# Binder edits against Bacillus subtilis YkvR

Target, the uncharacterized protein YkvR: MKTLRLNNVTLEMAAYQEESEPKRKIAFTLNVTSETYHDIAVLLYEKTFNVEVPERDLAFRGEMTNYSTSLTNLYEPGAVSEFYIEITEIDKNADS

Starting minibinder: NSNYSVKEFSEKSIKIVEEYEKKGGKEQRFKLLLHAIKESFLRLKKGYEPVSKGLKKLKELLSAYSRLQELYNYVDEIEKKINQ

The two are predicted to dock like this:
């Protein structure tokens, strides 16, 4: 089980965890290279996401609530960094 | 002509990004965006990517957030000078 869909873009996760309380949240890791980081950054800068994890029958609308990276020198050819990302379900009643 | 100016431009731009990192709020997606922008300037500084391609990618990232308009304009100016 490694497939994540964000706004109809399919990604392969290196690690995955989910929580349901107090809100639905996923935490996952992407392996990012000097070749892929641009498109990943463009995708992940979206304000909100339609999140799907088909193998978990999980679908919700969320926003990024945490980001960190194992980064050194991602610009170097052949370098791989892990992007750690948390996306939390949006509670529209609380935010309006 | 443009070879040393790309390195100097990139170094100056990295410093500008670092100022945004210091001033930035807690918004996680903005942290990610600034990180990607800084990595793109580092690739330009090192010459690991054709300059025209690197500048186009930078403009795409910089256009994502209106608060980065000044840096976008700076990249756009350099792109025009390099393409002469």
């Amino acid at each position: 089980m490694k497939t994540l869909r964000l706004n109809n873009v399919t990604l392969e996760m290196a690690a995955y965890q989910e929580e349901s309380e107090p809100k639905r949240k996923i935490a996952f890791t992407l392996n990012v290279t000097s070749e892929t980081y641009h498109d990943i950054a463009v995708l992940l800068y979206e304000k909100t996401f339609n999140v799907e994890v088909p193998e978990r029958d999980l679908a919700f609308r969320g926003e990024m609530t945490n980001y960190s990276t194992s980064l050194t020198n991602l610009y170097e050819p052949g370098a791989v960094s892990e992007f750690y990302i948390e996306i939390t379900e949006i509670d529209k009643n609380a935010d309006s | 002509n443009s070879n040393y100016s790309v390195k100097e431009f990139s170094e100056k731009s990295i410093k500008i990004v670092e100022e945004y990192e210091k001033k930035g709020g807690k918004e996680q997606r903005f942290k990610l965006l600034l990180h990607a922008i800084k990595e793109s300037f580092l690739r330009l500084k090192k010459g690991y990517e054709p300059v025209s391609k690197g500048l186009k990618k930078l403009k795409e990232l910089l256009s994502a957030y209106s608060r980065l308009q000044e840096l976008y304009n700076y990249v756009d100016e350099i792109e025009k000078k390099i393409n002469q």

All structures and outcomes here are computed predictions, and none has been measured in an experiment.

## H35L/Y48H

The starting design is the first parent. Its H35 hydrogen-bonds to target Y67 and touches T69 and F83, while its Y48 lies along target Y75, E76 and P77. What happens with leucine at 35 and histidine at 48?

Result: Predicted affinity is lower. Binder L35 trades the old contacts for target T72 and Y37, and H48 keeps a hydrogen bond to target E76 but leaves Y75. Either loss could be responsible.

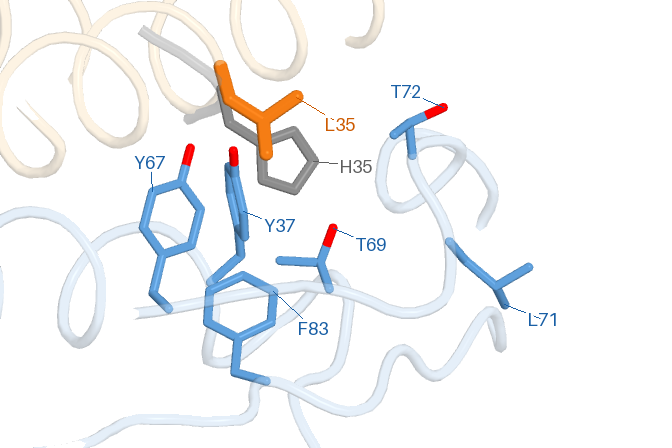
H35L near target Y67, T69 and F83, with the old side chain gray, the new one orange and target residues blue. In every panel, a dashed line is a polar contact in that particular model; a bond that most other predictions lack is treated as absent in the text.

## E39F

Binder E39 touches target Y37 and hydrogen-bonds to the loop backbone at L74 and Y75. How does phenylalanine fare here?

Result: The candidate is a far poorer predicted binder. F39 meets target Y37, L71 and L74, but its ring cannot supply the hydrogen bonds, which may matter in this parent.

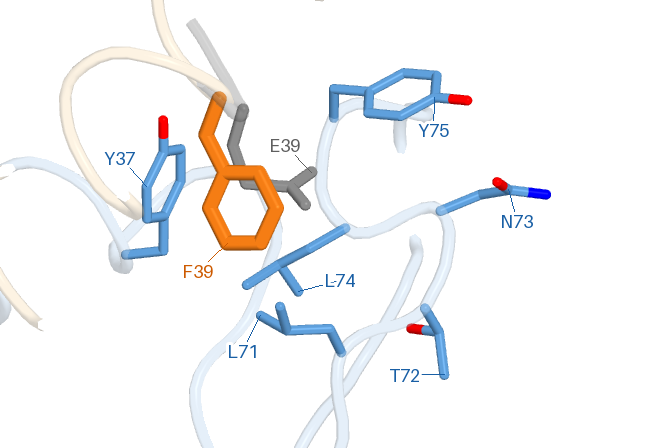
E39F beside target Y37 and L71 through Y75.

## Q28P/E39F

Binder Q28, in helix 2, rests against target M64, T65 and N66 and hydrogen-bonds to the Y67 backbone. What if proline replaces it while phenylalanine again replaces the loop-binding E39?

Result: Predicted affinity is higher, and this candidate becomes the parent. P28 still meets target M64 through N66, while F39 touches target Y37, T72, L74 and Y75. Only Q28P separates this candidate from the previous one, so proline helps when F39 is present. Its rigid ring may steady this part of the helix against the target strand.

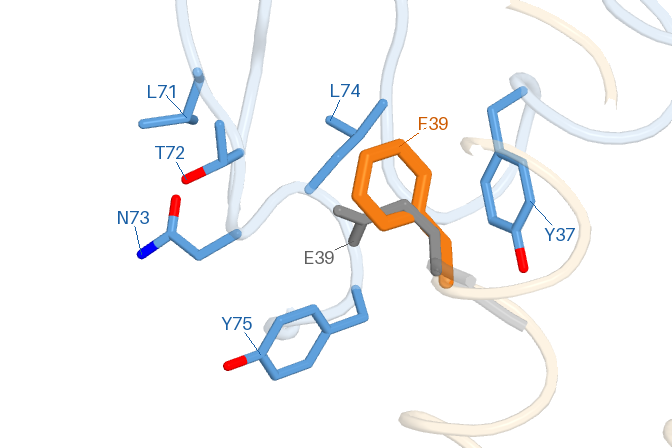
E39F, made alongside Q28P, with target Y37, T72, L74 and Y75.

## P28K/K57R

Binder P28 sits on the target strand at M64 through N66, and binder K57, in helix 3, touches target H38. What do lysine and arginine do in their places?

Result: This is a poorer predicted binder. R57 still meets target H38, but K28 retains only target N66. The reduced strand contact is a plausible cause, though neither edit is tried alone.

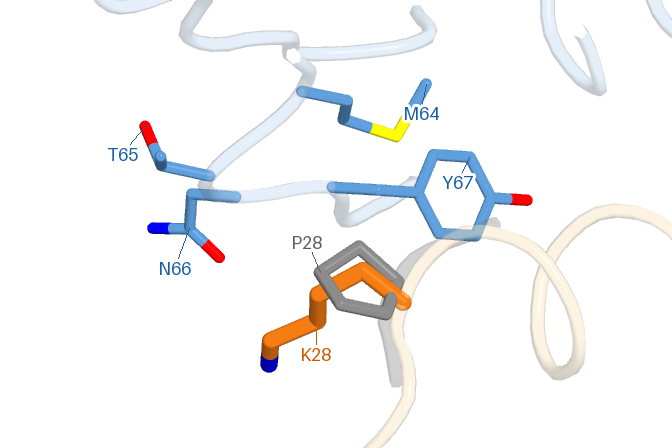
P28K beside target M64 through Y67.

## H35I/E60N

Binder H35 hydrogen-bonds to target Y67, while binder E60 bonds to target H38 and touches V42. What follows from isoleucine at 35 and a shorter, neutral asparagine at 60?

Result: Predicted affinity is much lower. Both bonds disappear, as I35 touches target L71 and N60 bonds to target D39 instead. Binder P28 also leaves target M64 through N66 for Y67. The two original polar contacts may help hold the binder in position, but their contributions cannot be separated.

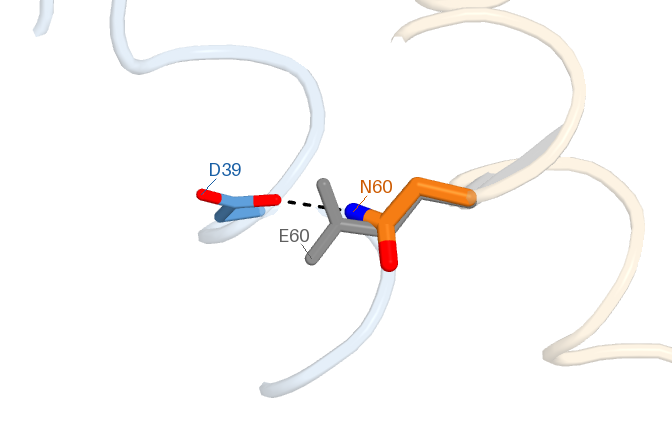
E60N near target D39, with the old binder laid onto the new pose.

## A64L

Binder A64, in helix 3, touches target Y45 and has only a methyl group for a side chain. How does the larger leucine compare?

Result: The candidate is a better predicted binder, so A64L is carried forward. L64 reaches target V42 as well as Y45, probably covering nonpolar surface on the target helix that alanine leaves open.

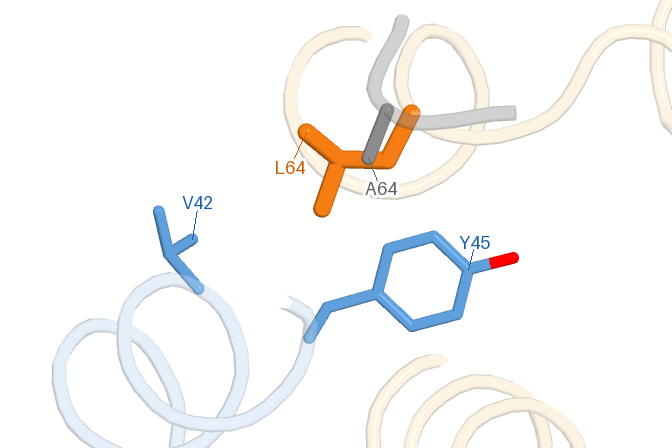
A64L with target V42 and Y45.

## L64I

Binder L64 now spans target V42 and Y45. Does it matter if its isomer, isoleucine, takes over?

Result: Predicted affinity is lower. I64 touches the same residues, so its partners alone do not explain the difference. Isoleucine branches closer to the backbone, which may suit the helix or this surface less well.

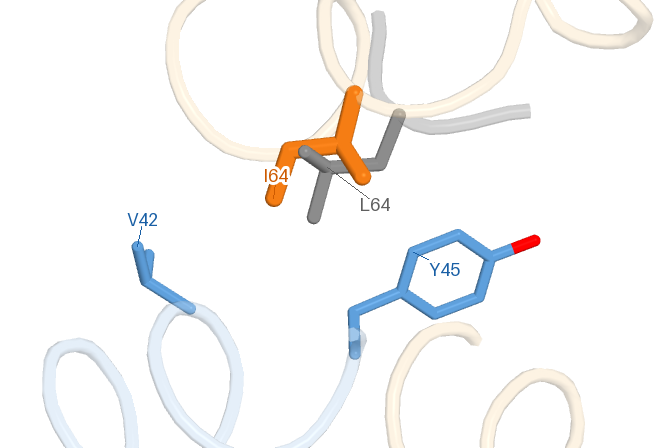
L64I with target V42 and Y45.

## R29Y/S40K

Binder R29 hydrogen-bonds to the target backbone at Y45 and E46, and the small binder S40 bonds to target Y37. What is the effect of tyrosine at 29 and lysine at 40?

Result: The pair gives a much poorer predicted binder. Y29 bonds to the target backbone at K47 and M64 instead, K40 leaves target Y37 for H38, and binder P28 loses target M64 through N66. Either edit may push helix 2 out of place, at a cost the new bonds do not repay.

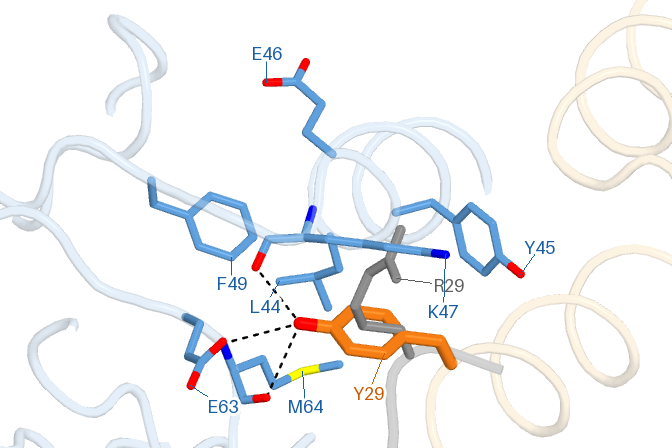
R29Y among target L44 through K47 and M64.

## Y48K

Y48, in a binder loop, touches target Y75 through P77 and hydrogen-bonds to E76. How does a positively charged lysine fare near that glutamate?

Result: Predicted affinity is about the same, and the parent stays. K48 touches only target Y75 and does not pair with E76. The tyrosine's contacts may be dispensable, or gains elsewhere, such as binder F39 meeting target F83, may compensate.

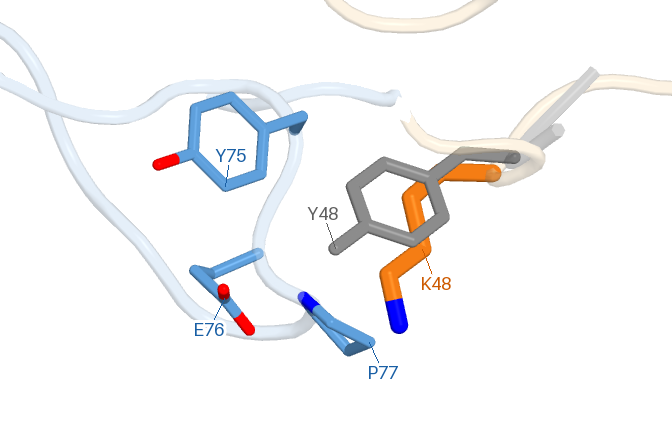
Y48K beside target Y75, E76 and P77.

## K31F/R43S

Binder K31 lies against target Y67 and bonds to its backbone. Binder R43 touches target Y37 and Y75 and bonds to the Y75 backbone. What happens when phenylalanine and serine replace these long, charged residues?

Result: The candidate is a poorer predicted binder. F31 only grazes target Y67, and S43 scarcely reaches target Y75. One or both sites probably benefit from a long side chain with a polar tip.

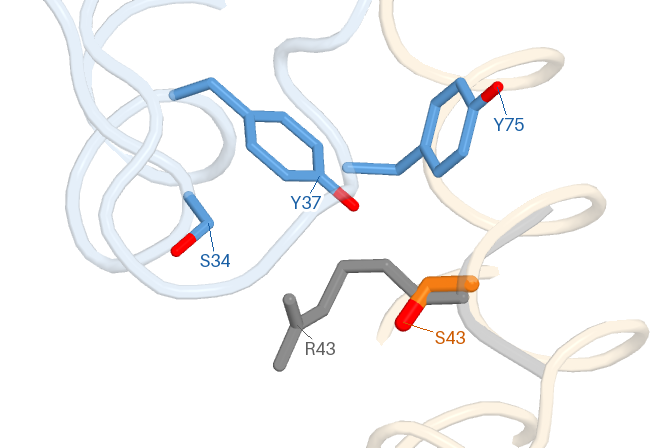
R43S with target S34, Y37 and Y75.

## H35T

Binder H35 both touches and hydrogen-bonds to target Y67. How does threonine, smaller but also polar, compare?

Result: Predicted affinity is lower, although T35 keeps both interactions. Nearby, binder K31 loses its hold on target Y67, so histidine's shape may support neighbouring contacts in a way that a hydrogen bond alone cannot.

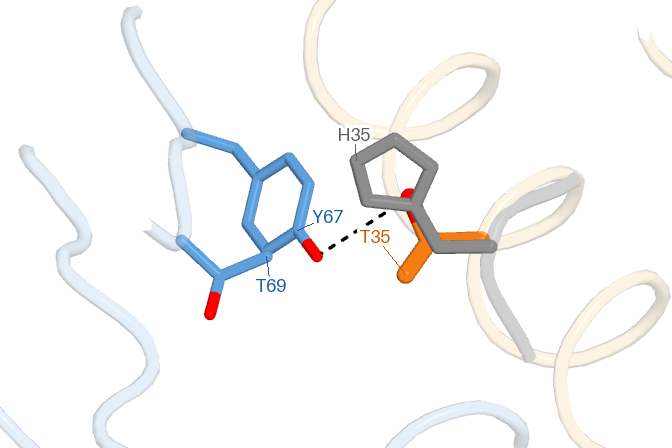
H35T beside target Y67 and T69.

## F39V

Binder F39 sets its ring against target Y37 and L74. What does a compact valine do there?

Result: Predicted affinity is slightly higher, making this the new parent. V39 keeps both partners and adds target Y75, while binder H35 gains target F83. The smaller side chain may let the target loop settle more closely.

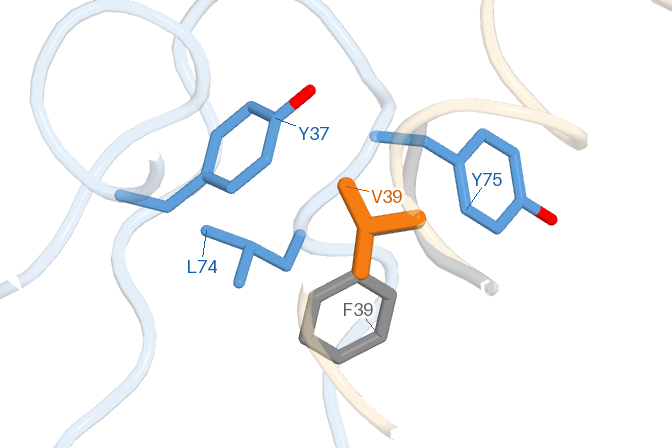
F39V with target Y37, L74 and Y75.

## L32I/V39Q

Binder L32 nestles among target A41, L44, Y67 and F83, and binder V39 meets target Y37, L74 and Y75. What comes of isoleucine at 32 with a polar glutamine at 39?

Result: Predicted affinity is essentially unchanged, and the parent is kept. I32 exchanges target F83 for M64, while Q39 hydrogen-bonds to the target backbone at T72, L74 and Y75. Both edits may be tolerated, or their effects may cancel.

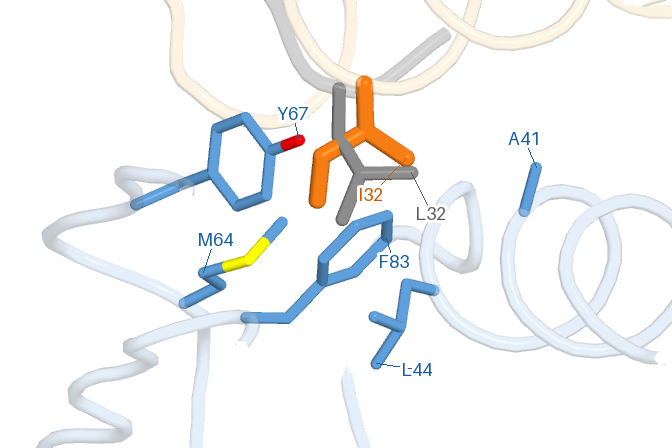
L32I among target A41, L44, M64, Y67 and F83.

## L64W

Binder L64 covers target V42 and Y45. How does tryptophan's broad ring system fare on this patch?

Result: It makes a poorer predicted binder. W64 has the same partners, while binder P28 and K31 lose close contact with target Y67, and binder L32 with target F83. The extra bulk may shift the binder enough to loosen helix 2.

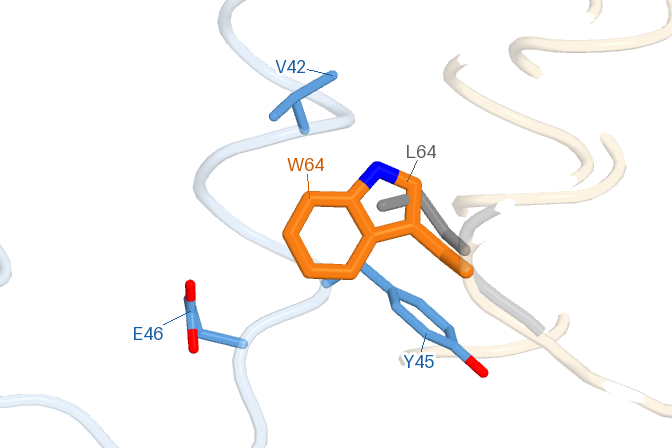
L64W beside target V42, Y45 and E46.

## V39E/E60D

Binder V39 touches target Y37, L74 and Y75, and binder E60 hydrogen-bonds to target H38. What if glutamate returns to 39 while the acid at 60 shortens by one carbon?

Result: Predicted affinity is lower. D60 keeps its bond to target H38, but E39 touches only target Y37, without the loop bonds it makes in the starting design. Lost loop contact is a likely contributor, though E60D may share the cost.

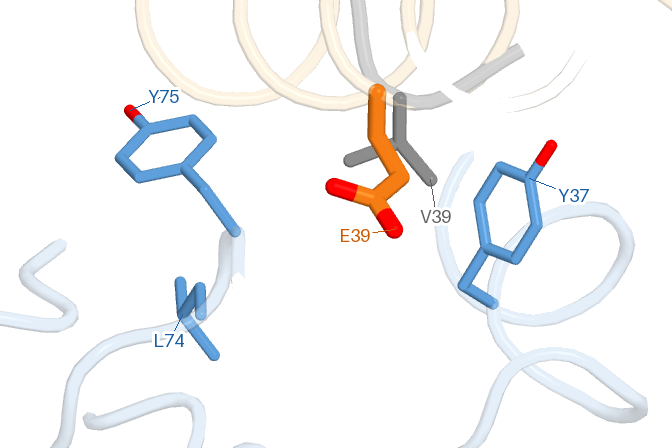
V39E with target Y37, L74 and Y75.

## Q28P/E39V/A64L

The best design overall carries these three edits and is a far better predicted binder than the start, with a confidently modelled interface.

Final sequence: NSNYSVKEFSEKSIKIVEEYEKKGGKEPRFKLLLHAIKVSFLRLKKGYEPVSKGLKKLKELLSLYSRLQELYNYVDEIEKKINQ

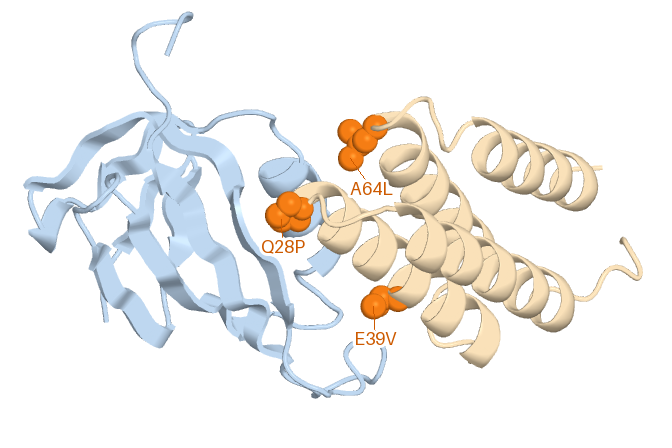
The final complex, with the target pale blue, the binder pale orange and the side chains that differ from the start as orange spheres.

## What YkvR wants from a binder

The predictions favor an interface carried mainly by binder helix 2. They prefer proline at 28 against the target strand, histidine at 35 beside target Y67, and an aliphatic residue such as leucine at 32 in the nonpolar patch around target A41 and L44. At binder position 39, valine slightly surpasses phenylalanine against the target loop, and glutamine is comparable when paired with L32I.

On binder helix 3, the predictions favor leucine at 64 over target V42 and Y45, ahead of alanine, isoleucine and tryptophan. They also support keeping the hydrogen-bonding binder residues R29, K31, S40, R43 and E60, although each is changed only alongside another edit. Binder position 48 accepts tyrosine or lysine.

The changes to avoid are replacing binder H35, adding bulk beyond leucine at 64, and drawing binder position 28 away from the target strand.